# Side-chain replacements in a minibinder against a GntR-family regulator

The target was a bacterial transcriptional regulator of the GntR family. Its binding site was a mainly helical surface on which exposed hydrophobic side chains lay among charged and polar ones.

Target sequence: MNSTLHISQADSRPMYLQIMEQIRARIASGDWAAGRELPSIRALAASVNVSVITVKRAYLELEQEGVIVTRHGKGSFVAESGSTARELQLQKLDEHLRGAADIARQLGLSSDELLGRLRGIYPPVKPR

Starting 89-residue minibinder: MSYEELAKFAREVLDAFFEGKNEEKMFEEFLKVVEENGYEEQLKVAEEKFEKYMKLKRAGNPELEDEKEEAQNRFLKELIGFAQWLENQ

Computed backbone of the complex, before any changes:
Amino acid sequence: MNSTLHISQADSRPMYLQIMEQIRARIASGDWAAGRELPSIRALAASVNVSVITVKRAYLELEQEGVIVTRHGKGSFVAESGSTARELQLQKLDEHLRGAADIARQLGLSSDELLGRLRGIYPPVKPR
Amino acid sequence: MSYEELAKFAREVLDAFFEGKNEEKMFEEFLKVVEENGYEEQLKVAEEKFEKYMKLKRAGNPELEDEKEEAQNRFLKELIGFAQWLENQ
Repeated sequence: MNSTLHISQADSRPMYLQIMEQIRARIASGDWAAGRELPSIRALAASVNVSVITVKRAYLELEQEGVIVTRHGKGSFVAESGSTARELQLQKLDEHLRGAADIARQLGLSSDELLGRLRGIYPPVKPR
Repeated sequence: MSYEELAKFAREVLDAFFEGKNEEKMFEEFLKVVEENGYEEQLKVAEEKFEKYMKLKRAGNPELEDEKEEAQNRFLKELIGFAQWLENQ
């Protein structure tokens, strides 16, 4: 499999970040459309001469950002929605909030009590 | 400890996992620091997934190798997510 990604030795950033940036750029330009399959981790690692572990890290990071989705045993794909990575991460956030709400209901917490607990977990910006 | 300093520590733990050097000890130390800074609740899911990964690793069952790798990936995704959350504060 042939990859056109370019890893620069002059770039001081870790290689997994360089891979992430270039994948984001291809998606942003439309070169990699929603639903497109990414190269396998092994194929990309061979193509750019980095370890499989480096590519795995880049793919896990992009998955957490919602930029790609991984189907176990099937590969990694550009996220389908055509929506930004933000929308997919908001869907994951909603999933966690539903779980929290279910537990709060089981405990008999009022909505205000749940919000107070959330404020403790997600406080205003701390001074630096 | 600032959000930036915690994020840097989280990234060092991730580096240890991807390099395979003292990663379990590094995560245990990170848990202590996260607890001291009041964020243990945000890392609870990652800790649960780490324990599932460790059970599969300790069992050493080759028929469950795929499950072990998936458990590790789920843990790493949670830790990455926490690092990203810290970095966006």

All structures and binding changes described here were computational predictions, not laboratory observations.

The starting binder met the target with helices 1 and 4. On helix 1, Arg11 and Asp15 formed salt bridges with target Glu61 and Arg57, respectively, while Phe18 lay against target Ile53, Arg57 and Leu60. On helix 4, Leu76, Lys77 and Ile80 gathered around target Leu60, flanked by hydrogen bonds from binder Asn73 and Gln84. Each variant was made from, and compared with, the current lead, initially this design. Replacements always refer to the binder.

## Polar contacts around the site

The combined R11K and N73V change seemed to hurt predicted binding severely. Binder Arg11 had paired with target Glu61, despite the nearby positive charge of target Arg57, and binder Asn73 had hydrogen-bonded to target Lys56. The variant could not be placed reliably, so its contacts were unknown. Lysine's shorter reach and valine's lack of a polar group could both have contributed.

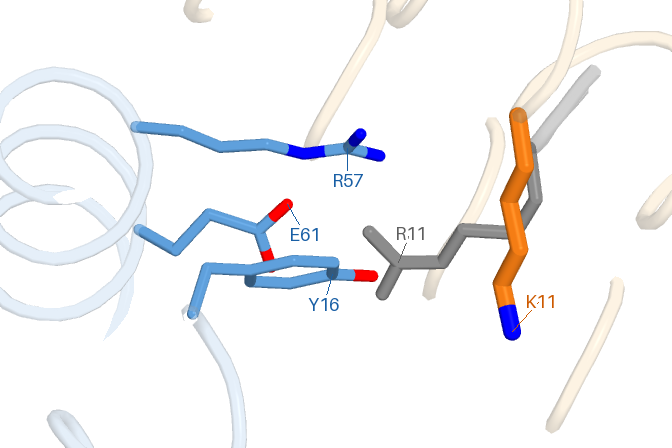
Binder R11K is shown with the old side chain in gray, the new one in orange, and target Tyr16, Arg57 and Glu61 in blue. Here and below, any dashes link polar atoms that lie close in one sampled model; only those that persist from model to model count as bonds in the text.

With R58K and K77S, modelled binding held steady, and the current lead was retained. Binder Lys77 had rested against target Leu60 and Gln64 and formed a salt bridge with Glu63. Serine kept only Gln64 as a partner but added hydrogen bonds to it, which may have offset the losses. Binder position 58, on helix 3, had no consistent target contact with either side chain.

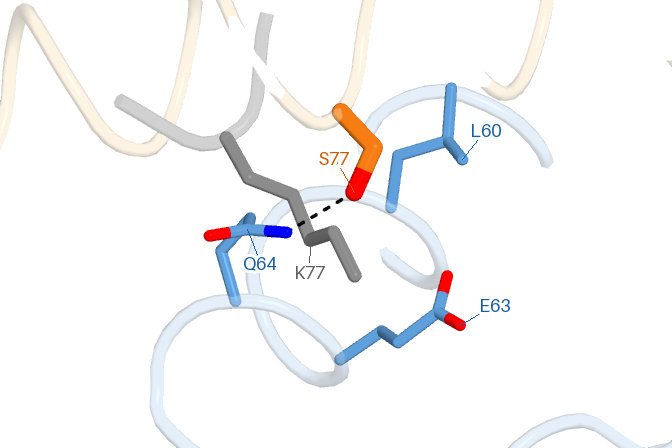
Binder K77S is shown with target Leu60, Glu63 and Gln64.

With Y3F and Q72E, computed binding came out about equal to that of the current lead, and neither was adopted. Binder position 3 did not engage the target, and position 72 only grazed target Lys56 as either glutamine or glutamate. The new negative charge formed no salt bridge there, consistent with its apparent lack of benefit.

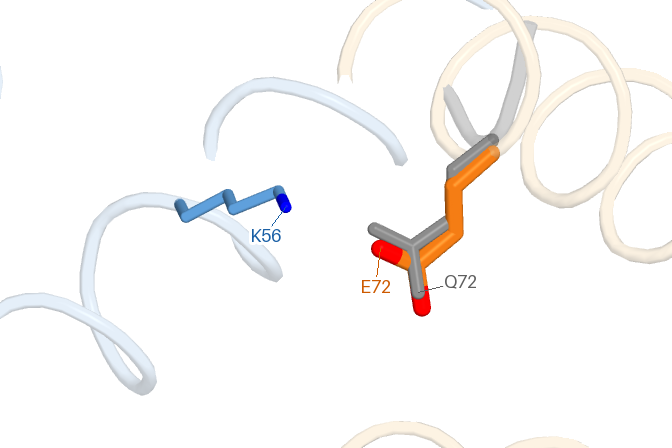
Binder Q72E is shown beside target Lys56.

## The surface around target Leu60

Once F18W and E41Q were made, the predicted interaction was undermined. Tryptophan retained the contacts of binder Phe18 with target Ile53, Arg57 and Leu60 and also reached Lys56, while binder Arg11 no longer sat close to the like-charged target Arg57. Binder position 41 remained outside the interface. These apparently favorable contact changes did not explain the decline.

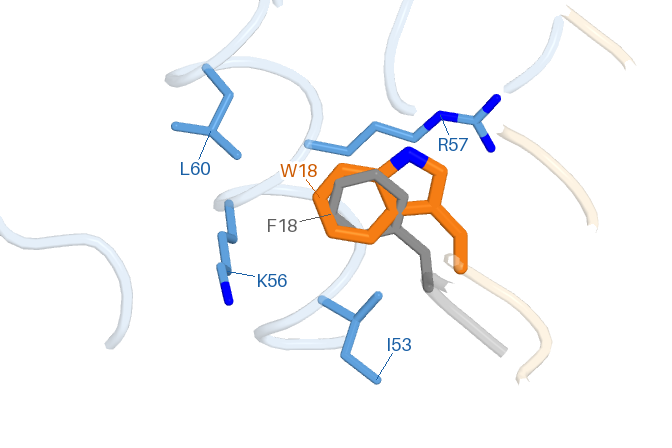
Binder F18W is shown with target Ile53, Lys56, Arg57 and Leu60.

L14E with F18M likely disfavored complex formation in the model. Binder Leu14 had only brushed target Arg57; glutamate formed a salt bridge with it but also approached the negative target Glu61. Methionine at binder position 18 kept target Ile53 and Arg57 but exchanged Leu60 for Lys56. Charge repulsion, loss of the ring's fit against Leu60, or both may have outweighed the new ion pair.

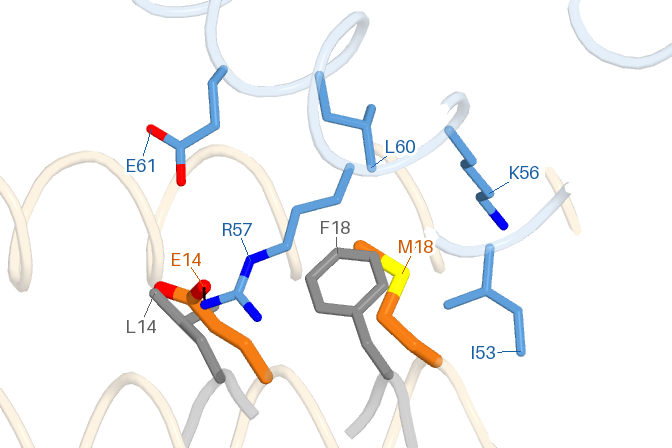
Binder F18M and L14E are shown with target Ile53, Lys56, Arg57, Leu60 and Glu61.

Grafting I80Y and Q84N onto the current lead greatly loosened its predicted grip. Binder Ile80 had nestled among target Leu60, Glu61 and Gln64, and binder Gln84 had hydrogen-bonded to Glu61. No dependable arrangement emerged for the variant. Tyrosine may have been too bulky for that space, and asparagine, one methylene shorter than glutamine, may have fallen short of its partner.

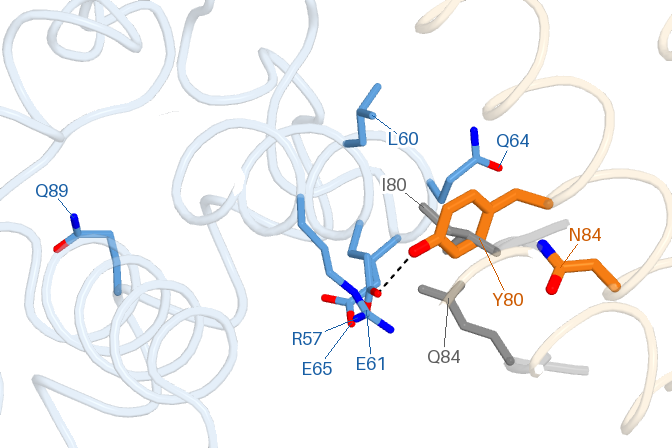
Binder I80Y and Q84N are shown with target residues including Leu60, Glu61, Gln64 and Glu65.

The N37V and L76F change appeared to hurt modelled binding badly. Binder Leu76 had contacted target Leu60, and phenylalanine touched both Leu60 and Lys56, so no lost contact accounted for the result. Binder position 37, on helix 2, had no stable target partner before or after. An ill-fitting ring or valine's modest helix propensity could have been responsible.

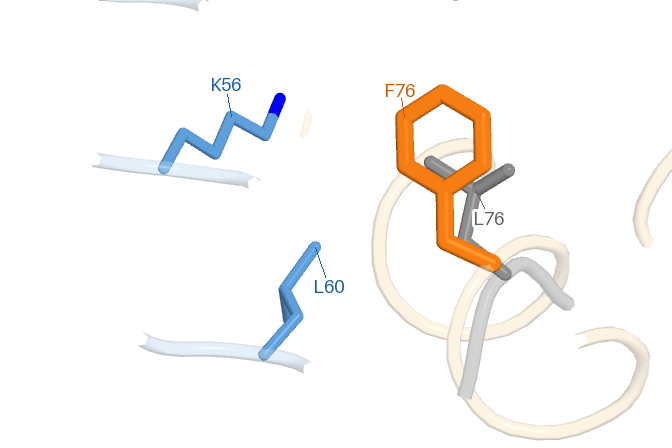
Binder L76F is shown with target Lys56 and Leu60.

## Helix 4 and the flanking salt bridges

With Q72H and Q84F, predicted binding weakened. Binder position 72 remained in marginal contact with target Lys56. At binder position 84, phenylalanine leaned against target Gln64 but could not supply glutamine's hydrogen bond to Glu61. Trading a polar bond for nonpolar contact beside an acidic residue was a plausible cost, although this replacement was not tested alone.

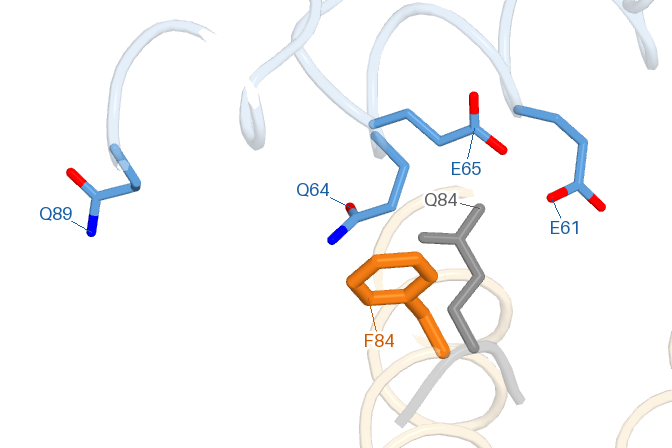
Binder Q84F is shown with target Glu61, Gln64, Glu65 and Gln89.

With L76Y and Q89W, computed binding came out weaker than for the current lead. Tyrosine at binder position 76 kept leucine's contact with target Leu60 and added Lys56. Tryptophan at the binder's previously unengaged C-terminus reached target Lys126, outside the main site. Touching more of the target thus did not ensure a better prediction, perhaps because a ring fitted position 76 less well than leucine.

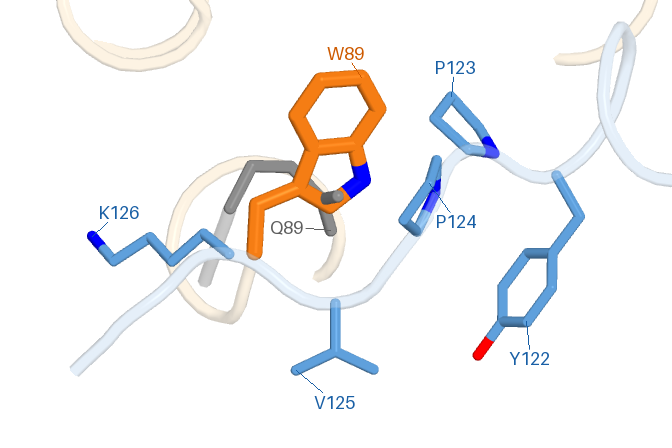
Binder Q89W is shown with the target segment from Tyr122 to Lys126.

Once D15Y and Q84N were made, the modelled interaction was severely undermined. Binder Asp15 had paired with target Arg57, and binder Gln84 with target Glu61, whereas the variant had no well-defined bound position. Tyrosine removed the negative charge needed for the salt bridge and asparagine shortened the hydrogen-bonding side chain, so both helices may have lost an anchor.

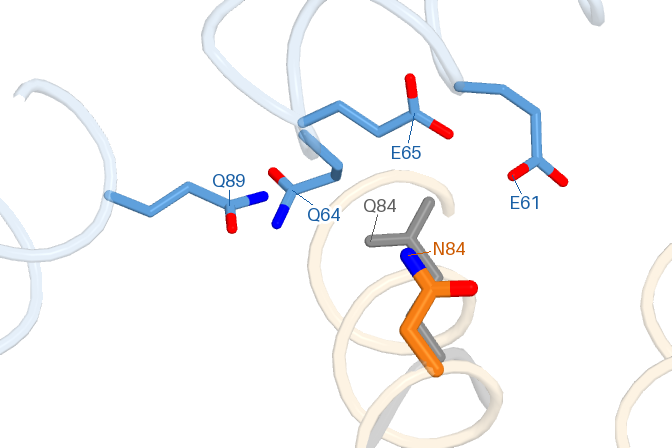
Binder Q84N is shown near target Glu61, Gln64, Glu65 and Gln89, with the variant superimposed on the earlier design's pose.

Y3D with L76F was predicted to disfavor complex formation. Binder position 3 stayed unengaged, and phenylalanine at position 76 still met target Leu60. However, binder Phe18 lost its own contact with Leu60, and binder Gln84 lost its hydrogen bond to target Glu61. The larger ring may have disturbed the seating of both helices. Every variant with an aromatic residue at position 76 fared worse, though each carried a second replacement.

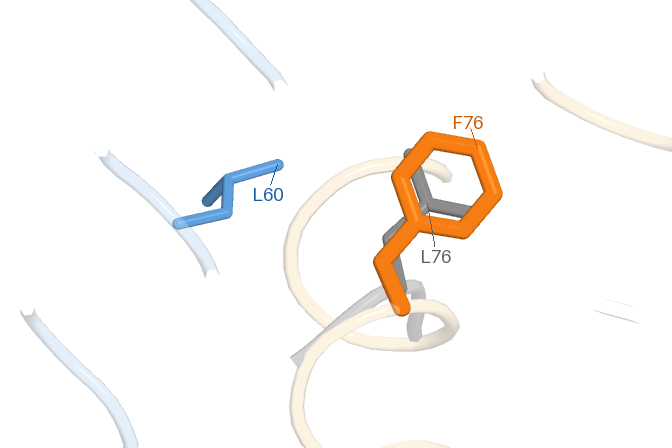
Binder L76F is shown against target Leu60.

Introducing R11K and K77Q into the current lead loosened its expected hold on the target. Unlike arginine, binder Lys11 made no salt bridge with target Glu61, nor any other lasting contact. Binder Gln77 touched and hydrogen-bonded to target Glu63, replacing a salt bridge, and gave up Leu60 and Gln64. The bond from binder Gln84 to target Glu61 also vanished, suggesting that poorer engagement of that glutamate contributed.

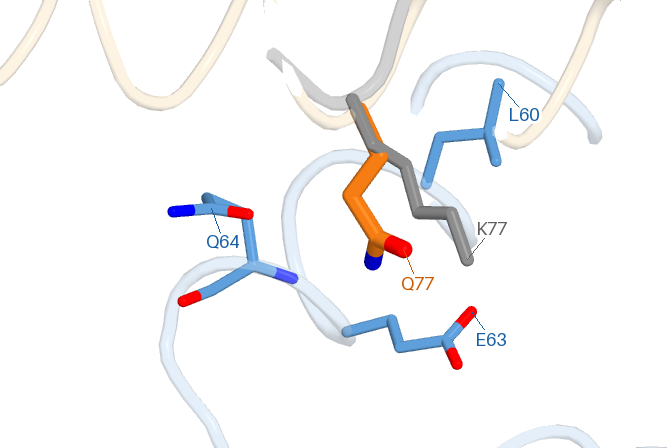
Binder K77Q is shown with target Leu60, Glu63 and Gln64.

## Helices 1 and 4, at and behind the contact face

The F18Y and Y39F change seemed to do considerable harm to predicted binding. Binder Phe18 had covered target Ile53, Arg57 and Leu60, while binder Tyr39, on helix 3, had no regular target partner. The variant's placement was uncertain. A hydroxyl may have been costly to bury against this largely nonpolar patch, although an effect of Y39F on the binder's fold could not be excluded.

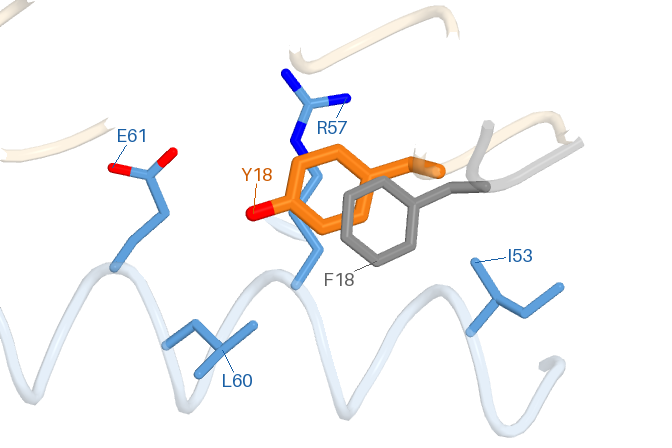
Binder F18Y is shown with target Ile53, Arg57, Leu60 and Glu61.

With R11K and F18V, modelled binding weakened sharply, and no trustworthy complex was obtained. Valine was probably too small to span target Ile53, Arg57 and Leu60 as binder Phe18 had. Lysine at binder position 11 had already failed to reproduce arginine's salt bridge with target Glu61 in another variant, so helix 1 may have lost both polar and nonpolar support.

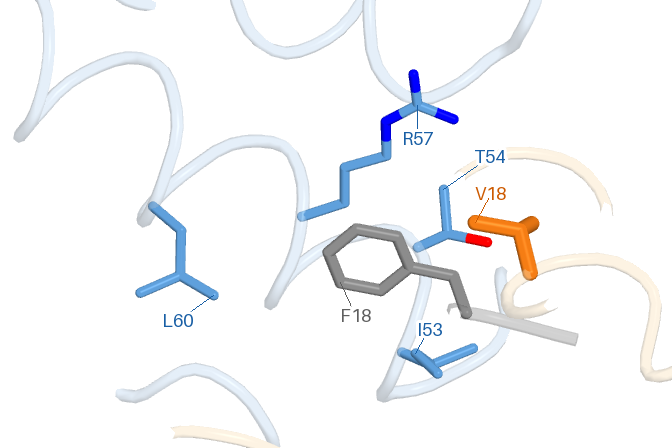
Binder F18V is shown with target Ile53, Thr54, Arg57 and Leu60.

With A10V and K77S, predicted binding came out stronger than for the current lead, and both replacements were carried forward. Binder Ser77 kept contact with target Gln64 but relinquished Leu60 and Glu63, and binder Arg74 took over the salt bridge to Glu63. Binder position 10 had no persistent target contact as alanine or valine. Because K77S had made little difference alongside R58K, valine may have helped through packing within the binder, alone or together with serine; no variant isolated it.

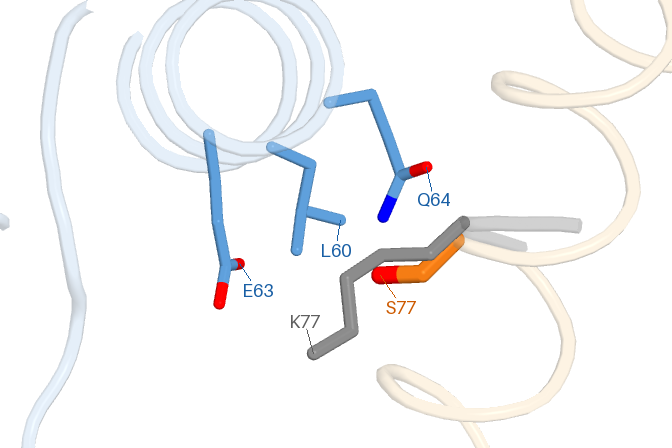
Binder K77S is shown beside target Leu60, Glu63 and Gln64.

Once F18I and Q84A were made in this new lead, the computed interaction was greatly undermined. Binder Gln84 had by then hydrogen-bonded to both the backbone and side chain of target Glu61 and rested against Gln64. Alanine could not form those bonds, and isoleucine lacked the flat face that binder Phe18 presented to target Ile53, Arg57 and Leu60. Either loss could have mattered, but the variant's bound geometry was unresolved.

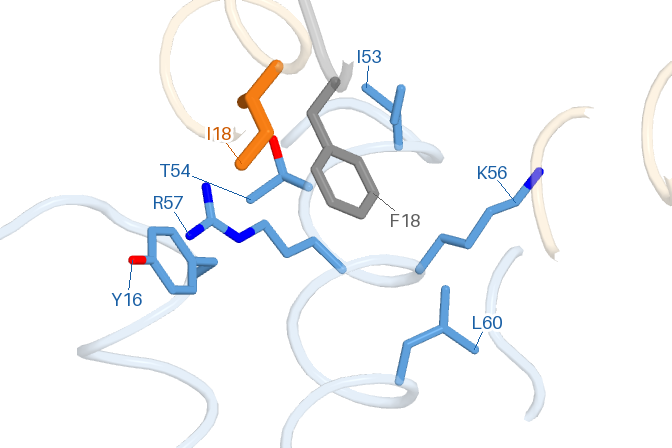
Binder F18I is shown with target residues including Ile53, Lys56, Arg57 and Leu60.

D15Y with I80K likely disfavored complex formation by a wide margin, and the model settled on no reliable placement. The first replacement removed the charge that binder Asp15 had offered target Arg57. The second put a charge where binder Ile80 had fitted against target Leu60, Glu61 and Gln64. Any attraction to Glu61 may have been too little to repay partial burial of the lysine.

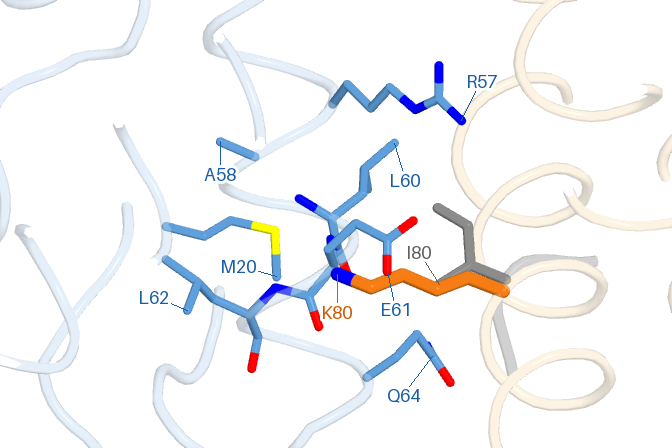
Binder I80K is shown near target Arg57, Leu60, Glu61 and Gln64, with the variant superimposed on the earlier design's pose.

Grafting F17L and L79V onto the current lead improved its predicted grip, and both were kept. Neither binder position made sustained contact with the target before or after, so direct contacts did not explain the gain. The two positions adjoined binder Phe18 and Ile80, respectively, and smaller hydrophobic side chains may have let helices 1 and 4 settle more favorably against the site.

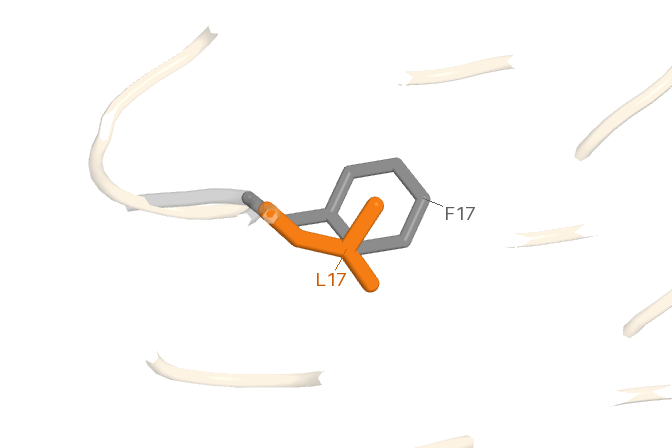
Binder F17L is shown with the old binder superimposed on the new pose and no target residue near enough to draw.

## What the target wanted from a binder

The best design overall carried A10V, F17L, K77S and L79V, and its predicted binding was far better than that of the start.

Final sequence: MSYEELAKFVREVLDALFEGKNEEKMFEEFLKVVEENGYEEQLKVAEEKFEKYMKLKRAGNPELEDEKEEAQNRFLSEVIGFAQWLENQ

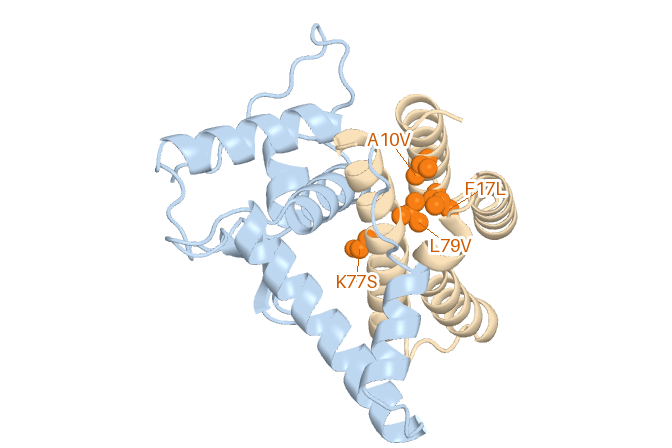
The final complex is shown with the target in pale blue, the binder in pale orange, and side chains differing from the start as orange spheres.

The predictions favored a hydrophobic center of binder Phe18, Leu76 and Ile80 around target Leu60, with a plain phenyl ring at position 18 and branched aliphatic side chains at 76 and 80. Around it, they favored a long cationic arginine at binder position 11 and a hydrogen-bonding glutamine at 84, both engaging target Glu61, and an acidic residue at 15 opposite target Arg57.

The rim appeared more adaptable. A small serine served at binder position 77, with binder Arg74 pairing with target Glu63. In the final model, binder Gln72 and Asn73 hydrogen-bonded to target Lys56, and binder Glu70 to target His72.

The predictions argued against reshaping binder Phe18, placing aromatic rings at 15, 76, 80 or 84, introducing charge at 14 or 80, and shortening the side chains at 11 or 84, although each warning rested on paired replacements. Both predicted gains preserved the central contact residues and included modest changes in hydrophobic size at positions that did not themselves engage the target.